The target here is a DUF3168 domain-containing protein from Dehalococcoides, and the binder is a 91-residue minibinder. Every structure and every outcome below is computed, and no binding has been measured.

Target sequence: MSFESSFYTWLKANVPLADNQVYAVLAPQDVSPPYIVYTLISAPRDYTHDGPSGIVEARYQFNLCAETYAGAKAMADQLRATLSGFSGLFESVTVFSAMLDTELDSHEDNTDLYVIFCDYIISYKE

Starting binder sequence: DDDDDRDRRDRRDRRRDAFARRRDYAADVREFDEEYRSLLRLLRHFIEELRRGPGDSERFRRWLYESVLRLIYAIARAFKTLARILRRASS

Predicted complex (target, then binder):
Amino acid sequence: MSFESSFYTWLKANVPLADNQVYAVLAPQDVSPPYIVYTLISAPRDYTHDGPSGIVEARYQFNLCAETYAGAKAMADQLRATLSGFSGLFESVTVFSAMLDTELDSHEDNTDLYVIFCDYIISYKE
Amino acid sequence: DDDDDRDRRDRRDRRRDAFARRRDYAADVREFDEEYRSLLRLLRHFIEELRRGPGDSERFRRWLYESVLRLIYAIARAFKTLARILRRASS
């Protein structure tokens, strides 16, 4: 089972406020809030003298999108409560740690879309 | 004797430091390559979605706002790593 598919499944289960609207890389144009978009930014491998360790340190950028500030913030809080400091299994994939690096609020005045940006650094066994 | 021992320690330290600098530079270049590839993937999906044509005006504006913010972030990440590479190359 790949990390990417396991993470997608985990996100849907652990952020129910997104109403199963969880998208990798880019959302479709016609999406209606609430929704989440997440994008892999980098995934450097950890190497030992004997070759790769099998540990990946992935940076994921999230946009948490809602029609109200309270809605977007609740989604961000739900994600943080389950992901920040996590260690364990995403289905069958071992996650060693997950760390919130940055969280920022934003708002589009003309359409009242609230977007909360956050970055997570996730170390897992591949 | 004492001067010779000190010289050997100094040479060892310089070699260790040079190796670490080369390793760190290579890691930054790999990170830049990954960020560049992520940016290209995002751009490709963005262009493909634009080709579908604008649907509802409000939904398109919301989508555009959110998508452009992610593009700006991806570009900023790549530039930050490039700047770090340039600082290492000048030291």
């Amino acid at each position: 089972m790949s990390f990417e598919s396991s993470f997608y499944t985990w996100l849907k289960a652990n952020v129910p406020l997104a109403d199963n609207q969880v998208y990798a890389v880019l959302a479709p144009q016609d999406v209606s809030p609430p929704y989440i978009v997440y994008t892999l930014i980098s995934a450097p491998r950890d190497y030992t003298h004997d070759g790769p360790s099998g540990i990946v340190e992935a940076r994921y950028q999230f946009n948490l999108c809602a029609e109200t500030y309270a809605g977007a913030k609740a989604m961000a809080d739900q994600l943080r409560a389950t992901l920040s400091g996590f260690s364990g299994l995403f289905e069958s994939v071992t996650v060693f740690s997950a760390m919130l690096d940055t969280e920022l609020d934003s708002h589009e005045d003309n359409t009242d879309l609230y977007v909360i940006f956050c970055d997570y650094i996730i170390s897992y066994k591949e | 004797d004492d001067d010779d021992d000190r010289d050997r320690r100094d040479r060892r330290d310089r070699r260790r430091d040079a190796f670490a600098r080369r390793r760190d530079y290579a890691a930054d270049v790999r990170e830049f390559d990954e960020e560049y590839r992520s940016l290209l993937r995002l751009l490709r999906h963005f262009i493909e979605e634009l080709r579908r044509g604008p649907g509802d005006s409000e939904r398109f504006r919301r989508w555009l706002y959110e998508s452009v913010l992610r593009l700006i972030y991806a570009i900023a990440r790549a530039f930050k790593t490039l700047a770090r590479i340039l600082r290492r190359a000048s030291s």

Two binder helices, joined by a short loop around G53 to G55, lie against the target's strands and nearby loops. In the starting model, helix 1 runs past target residues S42, I41 and V25 towards Q29: E34 sits by S42, S38 by I41, H45 by V25 and L26, and E49 by L26, P28 and Q29. Helix 2 begins near D30 and T111, where R59 and R61 sit. It continues through R62 by E67, W63 by L26 and A27, Y65 by H107 and E108, E66 by N63 and C65, and Y73 by I41 and D119. This starting design is the first reference. Each round tries changes on the current reference, which is replaced only when a variant is predicted to bind better.

Round 1 pairs S38D in helix 1 with P54G in the loop. S38 rests on the target's I41, and its side chain hydrogen-bonds to the backbone of L40 and I41. P54 only grazes Q29. Does S38D with P54G help or hurt?

Prediction: It hurts, by a large margin, and the reference stays. The model no longer places the binder reliably, so there are no new contacts to read. One possible reason is that D38 brings a negative charge to a spot where a small, neutral side chain sat against I41, though P54G may share the blame.

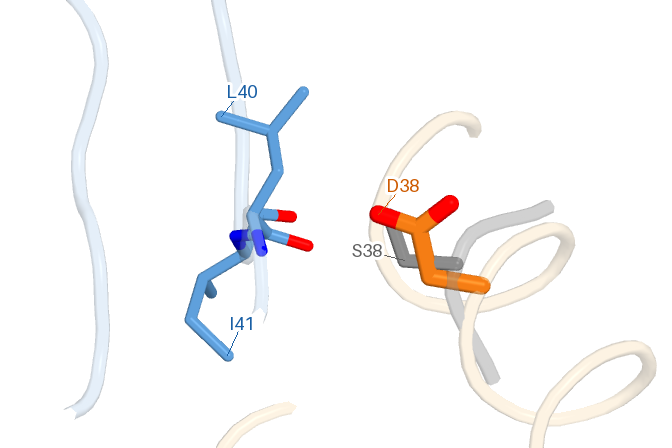
S38D in close-up, with the old side chain gray, the new one orange and target residues L40 and I41 blue. In every panel, a dashed line is a polar contact in that particular model; the discussion ignores those that don't recur across predictions.

Round 2 combines R41M in helix 1 with F60A and L69I in helix 2. R41 lies against the target's V25, F60 against Q29, and L69 makes slight contact with S106. Do R41M, F60A and L69I together weaken the interaction between the binder and the target?

Prediction: Yes, the interaction is expected to weaken, and the reference stays. M41 still touches V25, but A60 only skims Q29 and I69 brushes N63 instead of S106. Elsewhere, E49 loses its contact with P28 and its side-chain bond to the Q29 backbone, while R77 gains salt bridges with D101 and D119. The small A60 offers less surface to Q29 than phenylalanine, which may contribute.

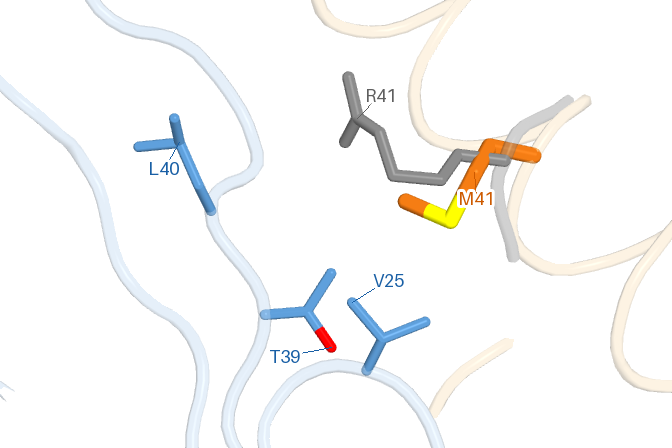
R41M in close-up, with target residues V25, T39 and L40.

Round 3 makes two changes near the start of helix 2, R59K and R61L. R59 touches the target's D30 and hydrogen-bonds to its backbone and to S32. R61 lies against T111. Is the R59K, R61L variant a poorer binder of the target than the reference?

Prediction: No, it is the better binder, so K59 and L61 are carried forward into a new reference. K59 keeps its contact with D30 but not the two hydrogen bonds, and L61 still covers T111. R41 gains a side-chain bond to the L40 backbone. The contacts do not clearly explain the gain; perhaps uncharged L61 suits T111 better than arginine did.

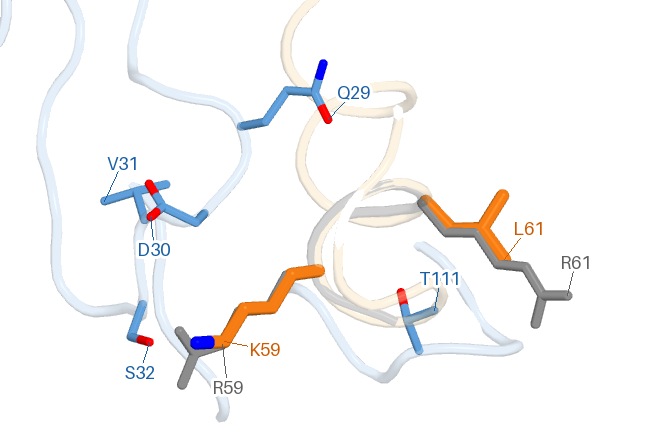
R59K and R61L in close-up, with target residues Q29, D30, V31, S32 and T111.

Round 4 brings R30E in helix 1 together with E66V and A74H in helix 2. R30 just reaches the target's Y47. E66 touches V37, N63, C65 and V115, and bonds to N63 through both its backbone and its side chain. A74 has no steady target contact. What do R30E, E66V and A74H do to binding?

Prediction: They weaken it, and the reference stays. E30 has no steady contact, V66 keeps only N63 and C65, and H74 now meets I41. R41 and L42 gain contact with V25 and L26, while E49 loses L26 and Y73 loses F117. These mixed shifts do not show which change is responsible.

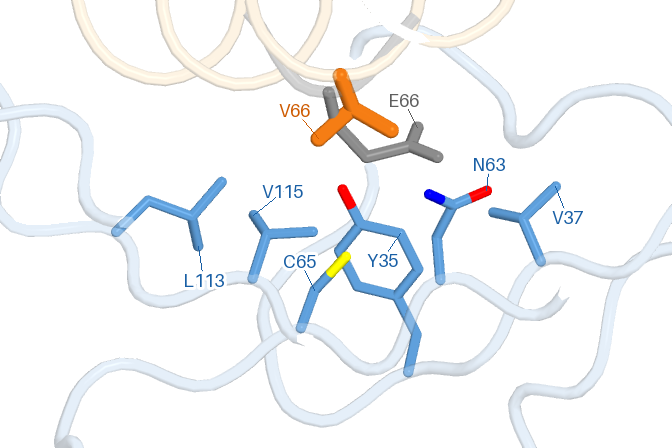
E66V in close-up, with target residues Y35, V37, N63, C65, L113 and V115.

Round 5 tries R30E again, now with R70Q and Y73N in helix 2. R70 touches the target's V37 and N63, and its side chain hydrogen-bonds to the V25 backbone, T39 and Q61. Y73 touches I41, Q61, F117 and D119, with a hydrogen bond to D119. R30 again barely meets Y47. Does the trio R30E, R70Q and Y73N help or hurt?

Prediction: Neither; binding is expected to be about the same, and the reference stays. Q70 keeps its bonds to V25 and T39, while N73 merely grazes Q61 and F117. E35 loses I41, but the backbone of G55 gains a bond to Q29. Glutamine's ability to keep two of arginine's polar bonds without its charge may limit the cost.

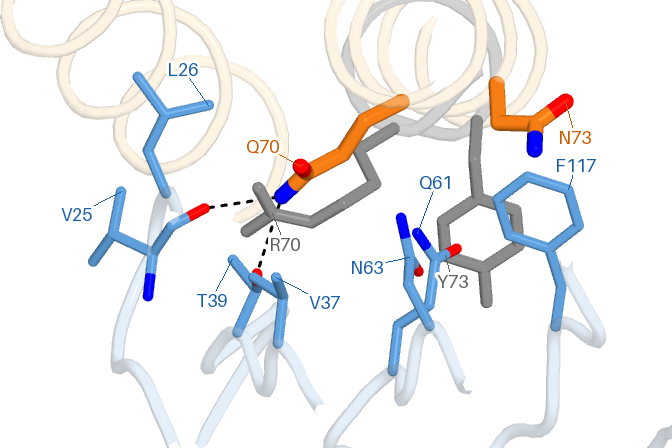
R70Q and Y73N in close-up, with target residues V25, L26, V37, T39, Q61, N63 and F117.

Round 6 regroups familiar changes: R30E, E66V and R70Q, with Y73 and A74 left alone. As before, R30 brushes the target's Y47, E66 bonds to N63 and touches V37, C65 and V115, and R70 bonds to V25, T39 and Q61. Does this combination weaken the interaction between the binder and the target?

Prediction: No, the interaction is expected to tighten, and E30, V66 and Q70 all join the reference. E30 lightly touches P44, R45 and Y47; V66 rests on N63 and C65; Q70 keeps its bonds to the V25 backbone and T39. Some contacts disappear, including E49 with L26. Nonpolar V66 may suit C65, but the three changes arrive together, and E66V also appeared in the weaker variant of round 4.

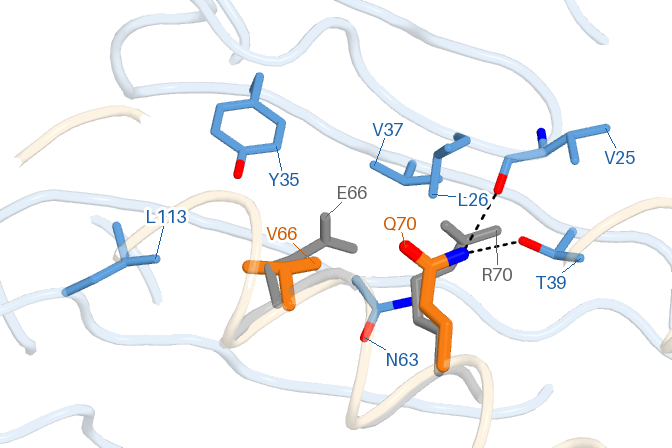
R70Q and E66V in close-up, with target residues V25, L26, Y35, V37, T39, N63 and L113.

Round 7 changes two helix 1 residues, E34Q and H45L. E34 touches the target's S42 and A43 and its side chain bonds to the A43 backbone; H45 covers V25 and L26. Is the E34Q, H45L variant a poorer binder of the target than the reference?

Prediction: No, it is about an equivalent binder, and the reference stays. Q34 and L45 reproduce the contacts of the residues they replace. L42 gains L26, while Q70 loses its bond to T39. Glutamine can hydrogen-bond without a charge, which may be why E34 is replaceable.

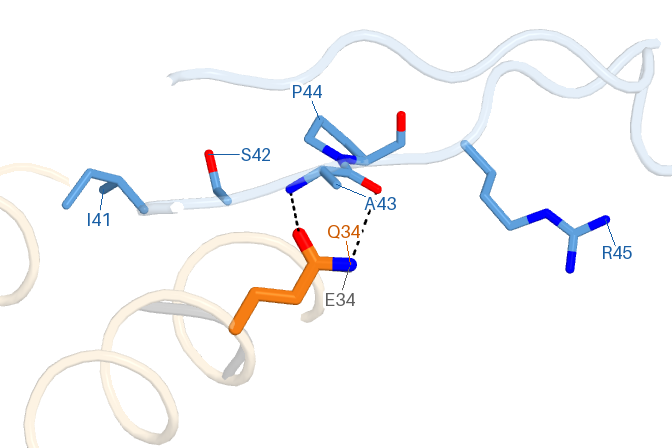
E34Q in close-up, with target residues I41, S42, A43, P44 and R45.

Round 8 repeats H45L and adds A74H in helix 2. H45 sits on the target's V25 and L26, and A74 touches nothing steadily. What do H45L and A74H do to binding?

Prediction: Nothing notable; binding is expected to hold steady, and the reference stays. L45 covers the same two residues, and H74 reaches I41. The backbones of G53 and G55 gain bonds to Q29, while F60 loses contact with Q29 and Q70 loses its bond to T39. Leucine's nonpolar side chain plausibly suits V25 and L26 as well as histidine does.

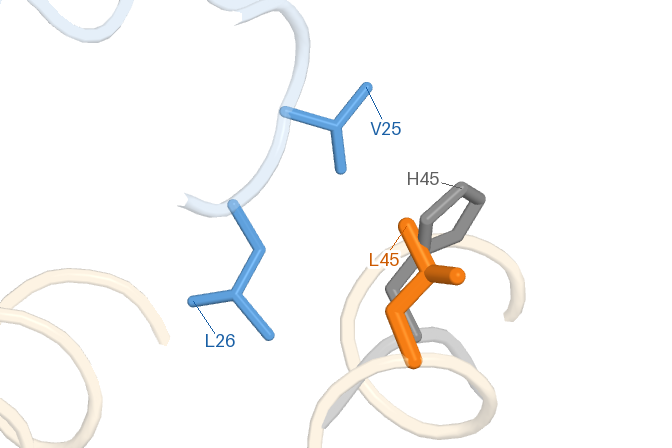
H45L in close-up, with target residues V25 and L26.

Round 9 returns to E34Q and adds Y65F in helix 2. E34 sits by the target's S42 and A43. Y65 lies against H107, E108 and V115, with hydrogen bonds to S106 and the H107 backbone. Does E34Q with Y65F help or hurt?

Prediction: Neither, to any clear degree, and the reference stays. Q34 keeps E34's contacts. F65 gives up both hydrogen bonds but still touches H107, E108 and V115. The aromatic ring may matter more here than the hydroxyl.

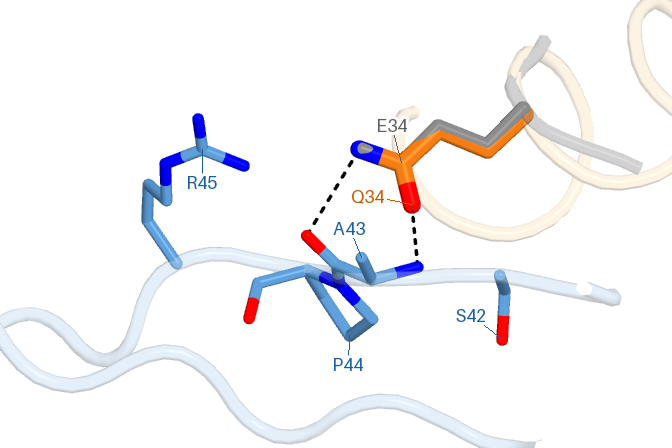
E34Q in close-up, with target residues S42, A43, P44 and R45.

Round 10 joins R41Q in helix 1 with W63F and Y65F in helix 2. R41 touches the target's V25. W63 covers L26 and Q29 and hydrogen-bonds to the A27 backbone, while Y65 makes the contacts just described. Do R41Q, W63F and Y65F weaken the interaction between the binder and the target?

Prediction: No, the interaction is expected to be essentially unaffected, and the reference stays. Q41 still meets V25, F63 still covers L26 and Q29, and F65 keeps its three neighbors. The hydrogen bonds of W63 and Y65 are gone, as is F60's contact with Q29. Keeping an aromatic ring at both 63 and 65 may preserve most of what counts.

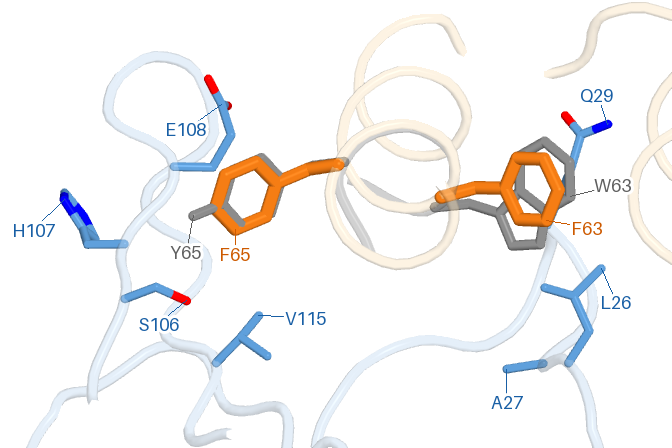
Y65F and W63F in close-up, with target residues L26, A27, Q29, S106, H107, E108 and V115.

Round 11 tries E34S in helix 1 with Y65H and Q70V in helix 2. E34 bonds to the target's A43 backbone, Y65 touches H107, E108 and V115, and Q70 bonds to T39 and the V25 backbone. Is the E34S, Y65H, Q70V variant a poorer binder of the target than the reference?

Prediction: No, the two are modelled as roughly equivalent, and the reference stays. S34 keeps E34's contacts, H65 bonds to E108 alone, and V70 touches only T39. S38 loses its bonds to L40 and I41. In exchange, E30 meets Y47, E31 meets P44 and R41 forms a salt bridge with E4, which may offset the losses.

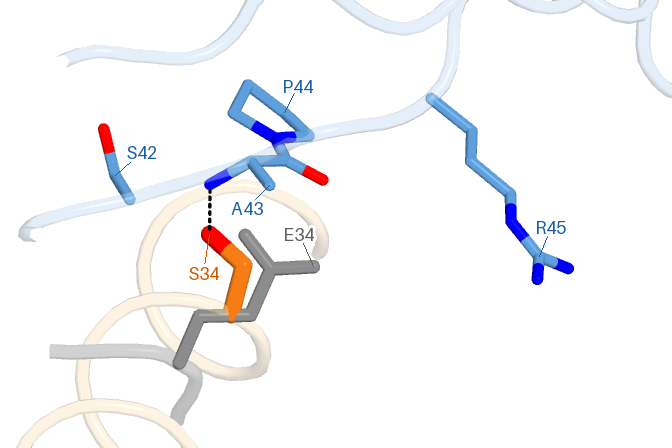
E34S in close-up, with target residues S42, A43, P44 and R45.

Round 12 places E31N and R52F in helix 1 and E58W in helix 2. E31 just touches the target's S42, R52 forms a salt bridge with D30, and E58 lies against T111. What do E31N, R52F and E58W do to binding?

Prediction: They weaken it greatly, and the reference stays. The binder's placement is too uncertain to assign new contacts. Losing the positive charge that faces D30 may be part of it, but no single change can be blamed.

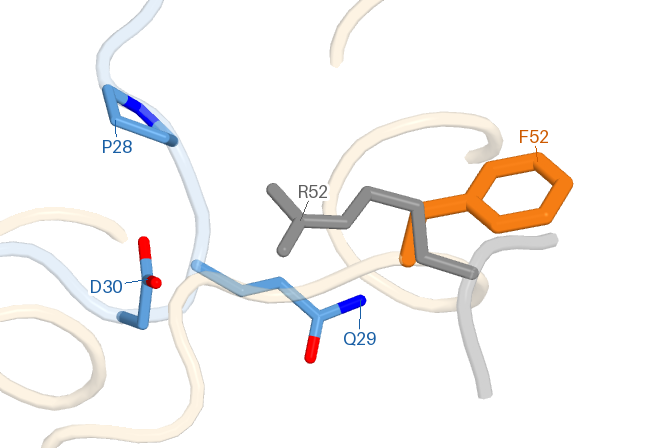
R52F laid onto the earlier design's pose, with target residues P28, Q29 and D30.

Round 13 pairs L50S in helix 1 with S67K in helix 2. L50 has a marginal contact with the target's Q29, and S67 with L26. Does L50S with S67K help or hurt?

Prediction: It hurts, and badly, so the reference stays. Again the model finds no dependable placement. The long, charged K67 may fit poorly beside nonpolar L26, though L50S could matter as much.

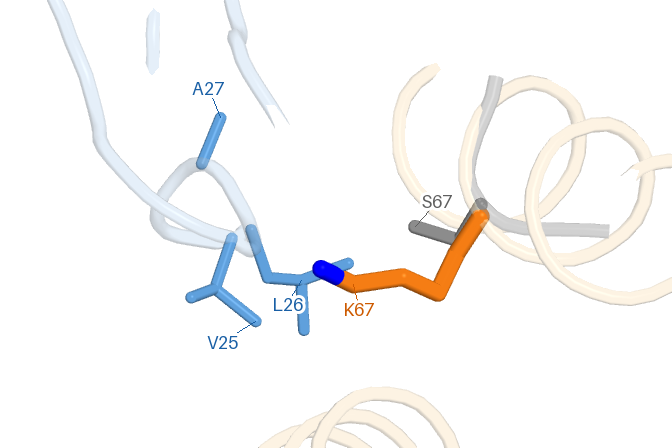
S67K laid onto the earlier design's pose, with target residues V25, L26 and A27.

Round 14 combines E49G in helix 1 with V66S in helix 2. E49 touches the target's P28 and Q29, and bonds to Q29 through both backbone and side chain. V66 rests on N63 and C65. Do E49G and V66S weaken the interaction between the binder and the target?

Prediction: Yes, the expected loss is large, and the reference stays. No trustworthy contacts remain to compare. Glycine has no side chain with which to hold Q29, a likely cost, but V66S is not tested separately.

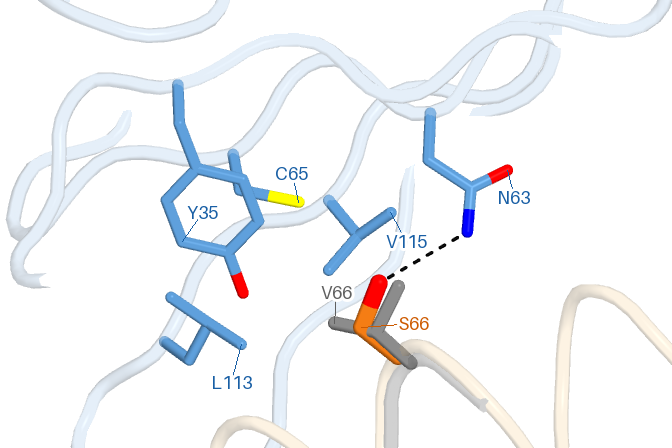
V66S in close-up, with target residues Y35, N63, C65, L113 and V115.

Round 15 changes F46Q in helix 1 and Q70Y in helix 2. F46 comes only marginally close to the target's L26, while Q70 bonds to the V25 backbone and T39. Is the F46Q, Q70Y variant a poorer binder of the target than the reference?

Prediction: Yes, a far poorer binder, and the reference stays. The binder has no well-defined position in the model. Tyrosine is much bulkier than glutamine and may not fit at 70, but F46Q could equally be the cause.

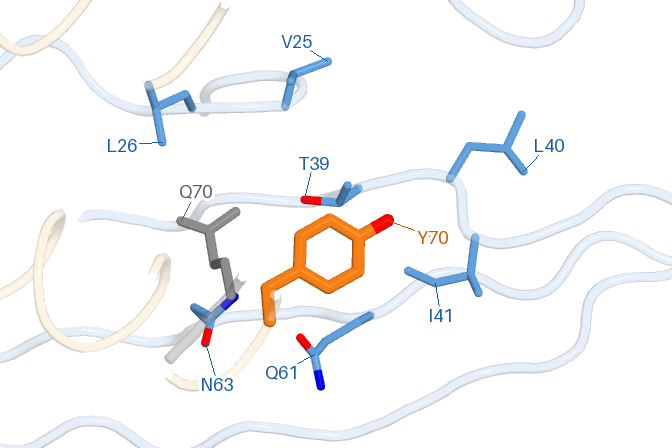
Q70Y laid onto the earlier design's pose, with target residues V25, L26, T39, L40, I41, Q61 and N63.

Round 16 takes R52V in helix 1 with R62I and Y73Q in helix 2. R52 pairs with the target's D30. R62 touches E67, T111 and L113, forms a salt bridge with E67 and bonds to the T111 backbone. Y73 touches I41 and Q61 and bonds to D119. What do R52V, R62I and Y73Q do to binding?

Prediction: They weaken it severely, and the reference stays. The variant settles into no reliable arrangement. Isoleucine cannot form R62's salt bridge with E67, which may weigh heavily, though the three effects cannot be separated.

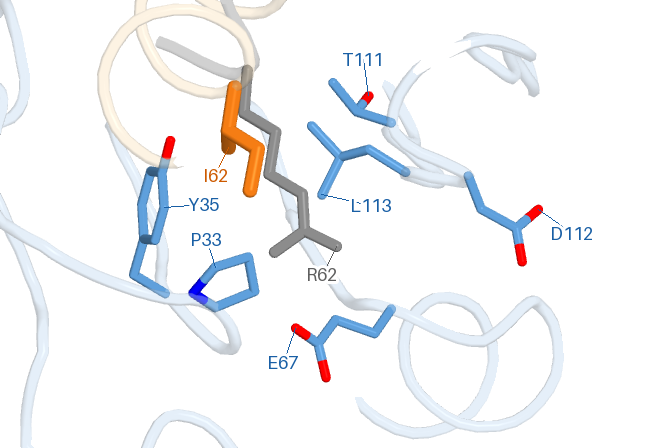
R62I in close-up, with target residues P33, Y35, E67, T111, D112 and L113.

Round 17 brings E34K and L42F in helix 1 together with R77H in helix 2. E34 bonds to the target's A43 backbone and touches S42. L42 lies on V25, and R77 on I41 and R59, with its positive charge close to that of R59. Does the set E34K, L42F and R77H help or hurt?

Prediction: It hurts, and the reference stays. K34 keeps A43 but loses S42 and its hydrogen bond. F42 adds L26 to V25, and H77 keeps both neighbors. S38 and E35 lose their contact with I41. K34 now sits near R45, so repulsion between like charges may contribute.

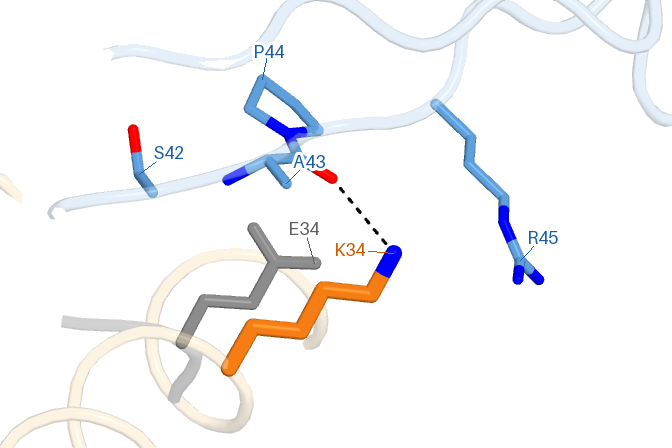
E34K in close-up, with target residues S42, A43, P44 and R45.

Round 18 makes two helix 1 changes, E31R and E49S. E31 lightly touches the target's S42; E49 rests on P28 and Q29 and has its double bonding to Q29. Do E31R and E49S weaken the interaction between the binder and the target?

Prediction: Yes, by a wide margin, and the reference stays. R31 makes light contact with S42 and P44. S49 keeps the backbone bond and a side-chain bond to Q29, but no longer rests on P28 and Q29. R77 gains a salt bridge with D119, while Q70 loses T39. Serine's shorter side chain may cover this loop too poorly, though E31R is not ruled out.

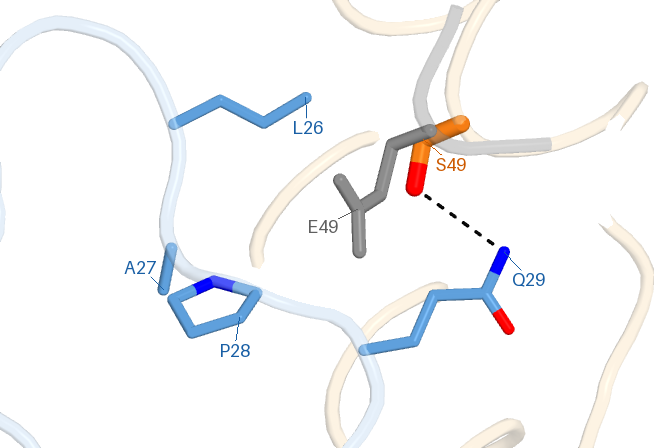
E49S in close-up, with target residues L26, A27, P28 and Q29.

Round 19 tests R41V and R52K, both in helix 1. R41 touches the target's V25, and R52 forms its salt bridge with D30. Is the R41V, R52K variant a poorer binder of the target than the reference?

Prediction: No, an equivalent binder, more or less, and the reference stays. V41 still touches V25. K52 loses the salt bridge and only grazes Q29, yet binding is expected to hold. Keeping a positive charge at 52 may be enough, even without that modelled pairing.

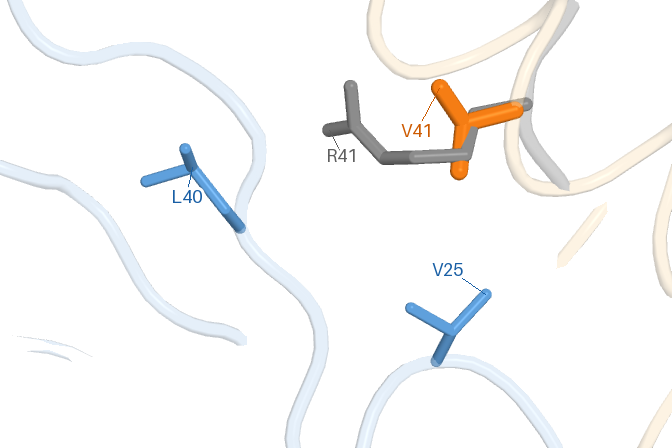
R41V in close-up, with target residues V25 and L40.

The best design overall is therefore the reference set in round 6. It differs from the start by R30E, R59K, R61L, E66V and R70Q, and is predicted to bind better than the start.

Final binder sequence: DDDDDRDRRDRRDRRRDAFARRRDYAADVEEFDEEYRSLLRLLRHFIEELRRGPGDSEKFLRWLYVSVLQLIYAIARAFKTLARILRRASS

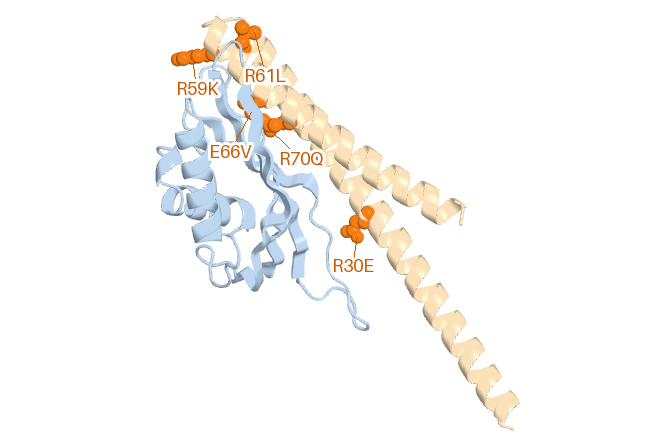
The whole final complex, with the target pale blue, the binder pale orange and the side chains that differ from the start shown as orange spheres.

What does this target want from a binder? The predictions favor two helices that hold the V25 to S32 loop at one end and reach across the strands. Position 49 looks important for gripping P28 and Q29: both variants without its glutamate fare far worse, though each carries another change. Positions 63 and 65 seem to want flat, mostly aromatic side chains. Phenylalanine serves at both, and histidine is tolerated at 65, so their hydrogen bonds look dispensable.

Position 45 accepts histidine or leucine against V25 and L26, and position 41 tolerates valine or glutamine. Position 34 takes small or polar neutral residues as readily as glutamate, while lysine near R45 appears in a weaker set. K59 with L61 is favored as a pair. V66 with Q70 is favored alongside E30, but valine at 66 is not a sure gain by itself.

The predictions advise keeping a positive charge at 52 near D30, R62 opposite E67, and S38 against L40 and I41. They also advise caution with a bulky tyrosine at 70 and with polar or charged replacements at 46, 50 and 67. These warnings come from combined changes, so each remains a suspicion until tested alone.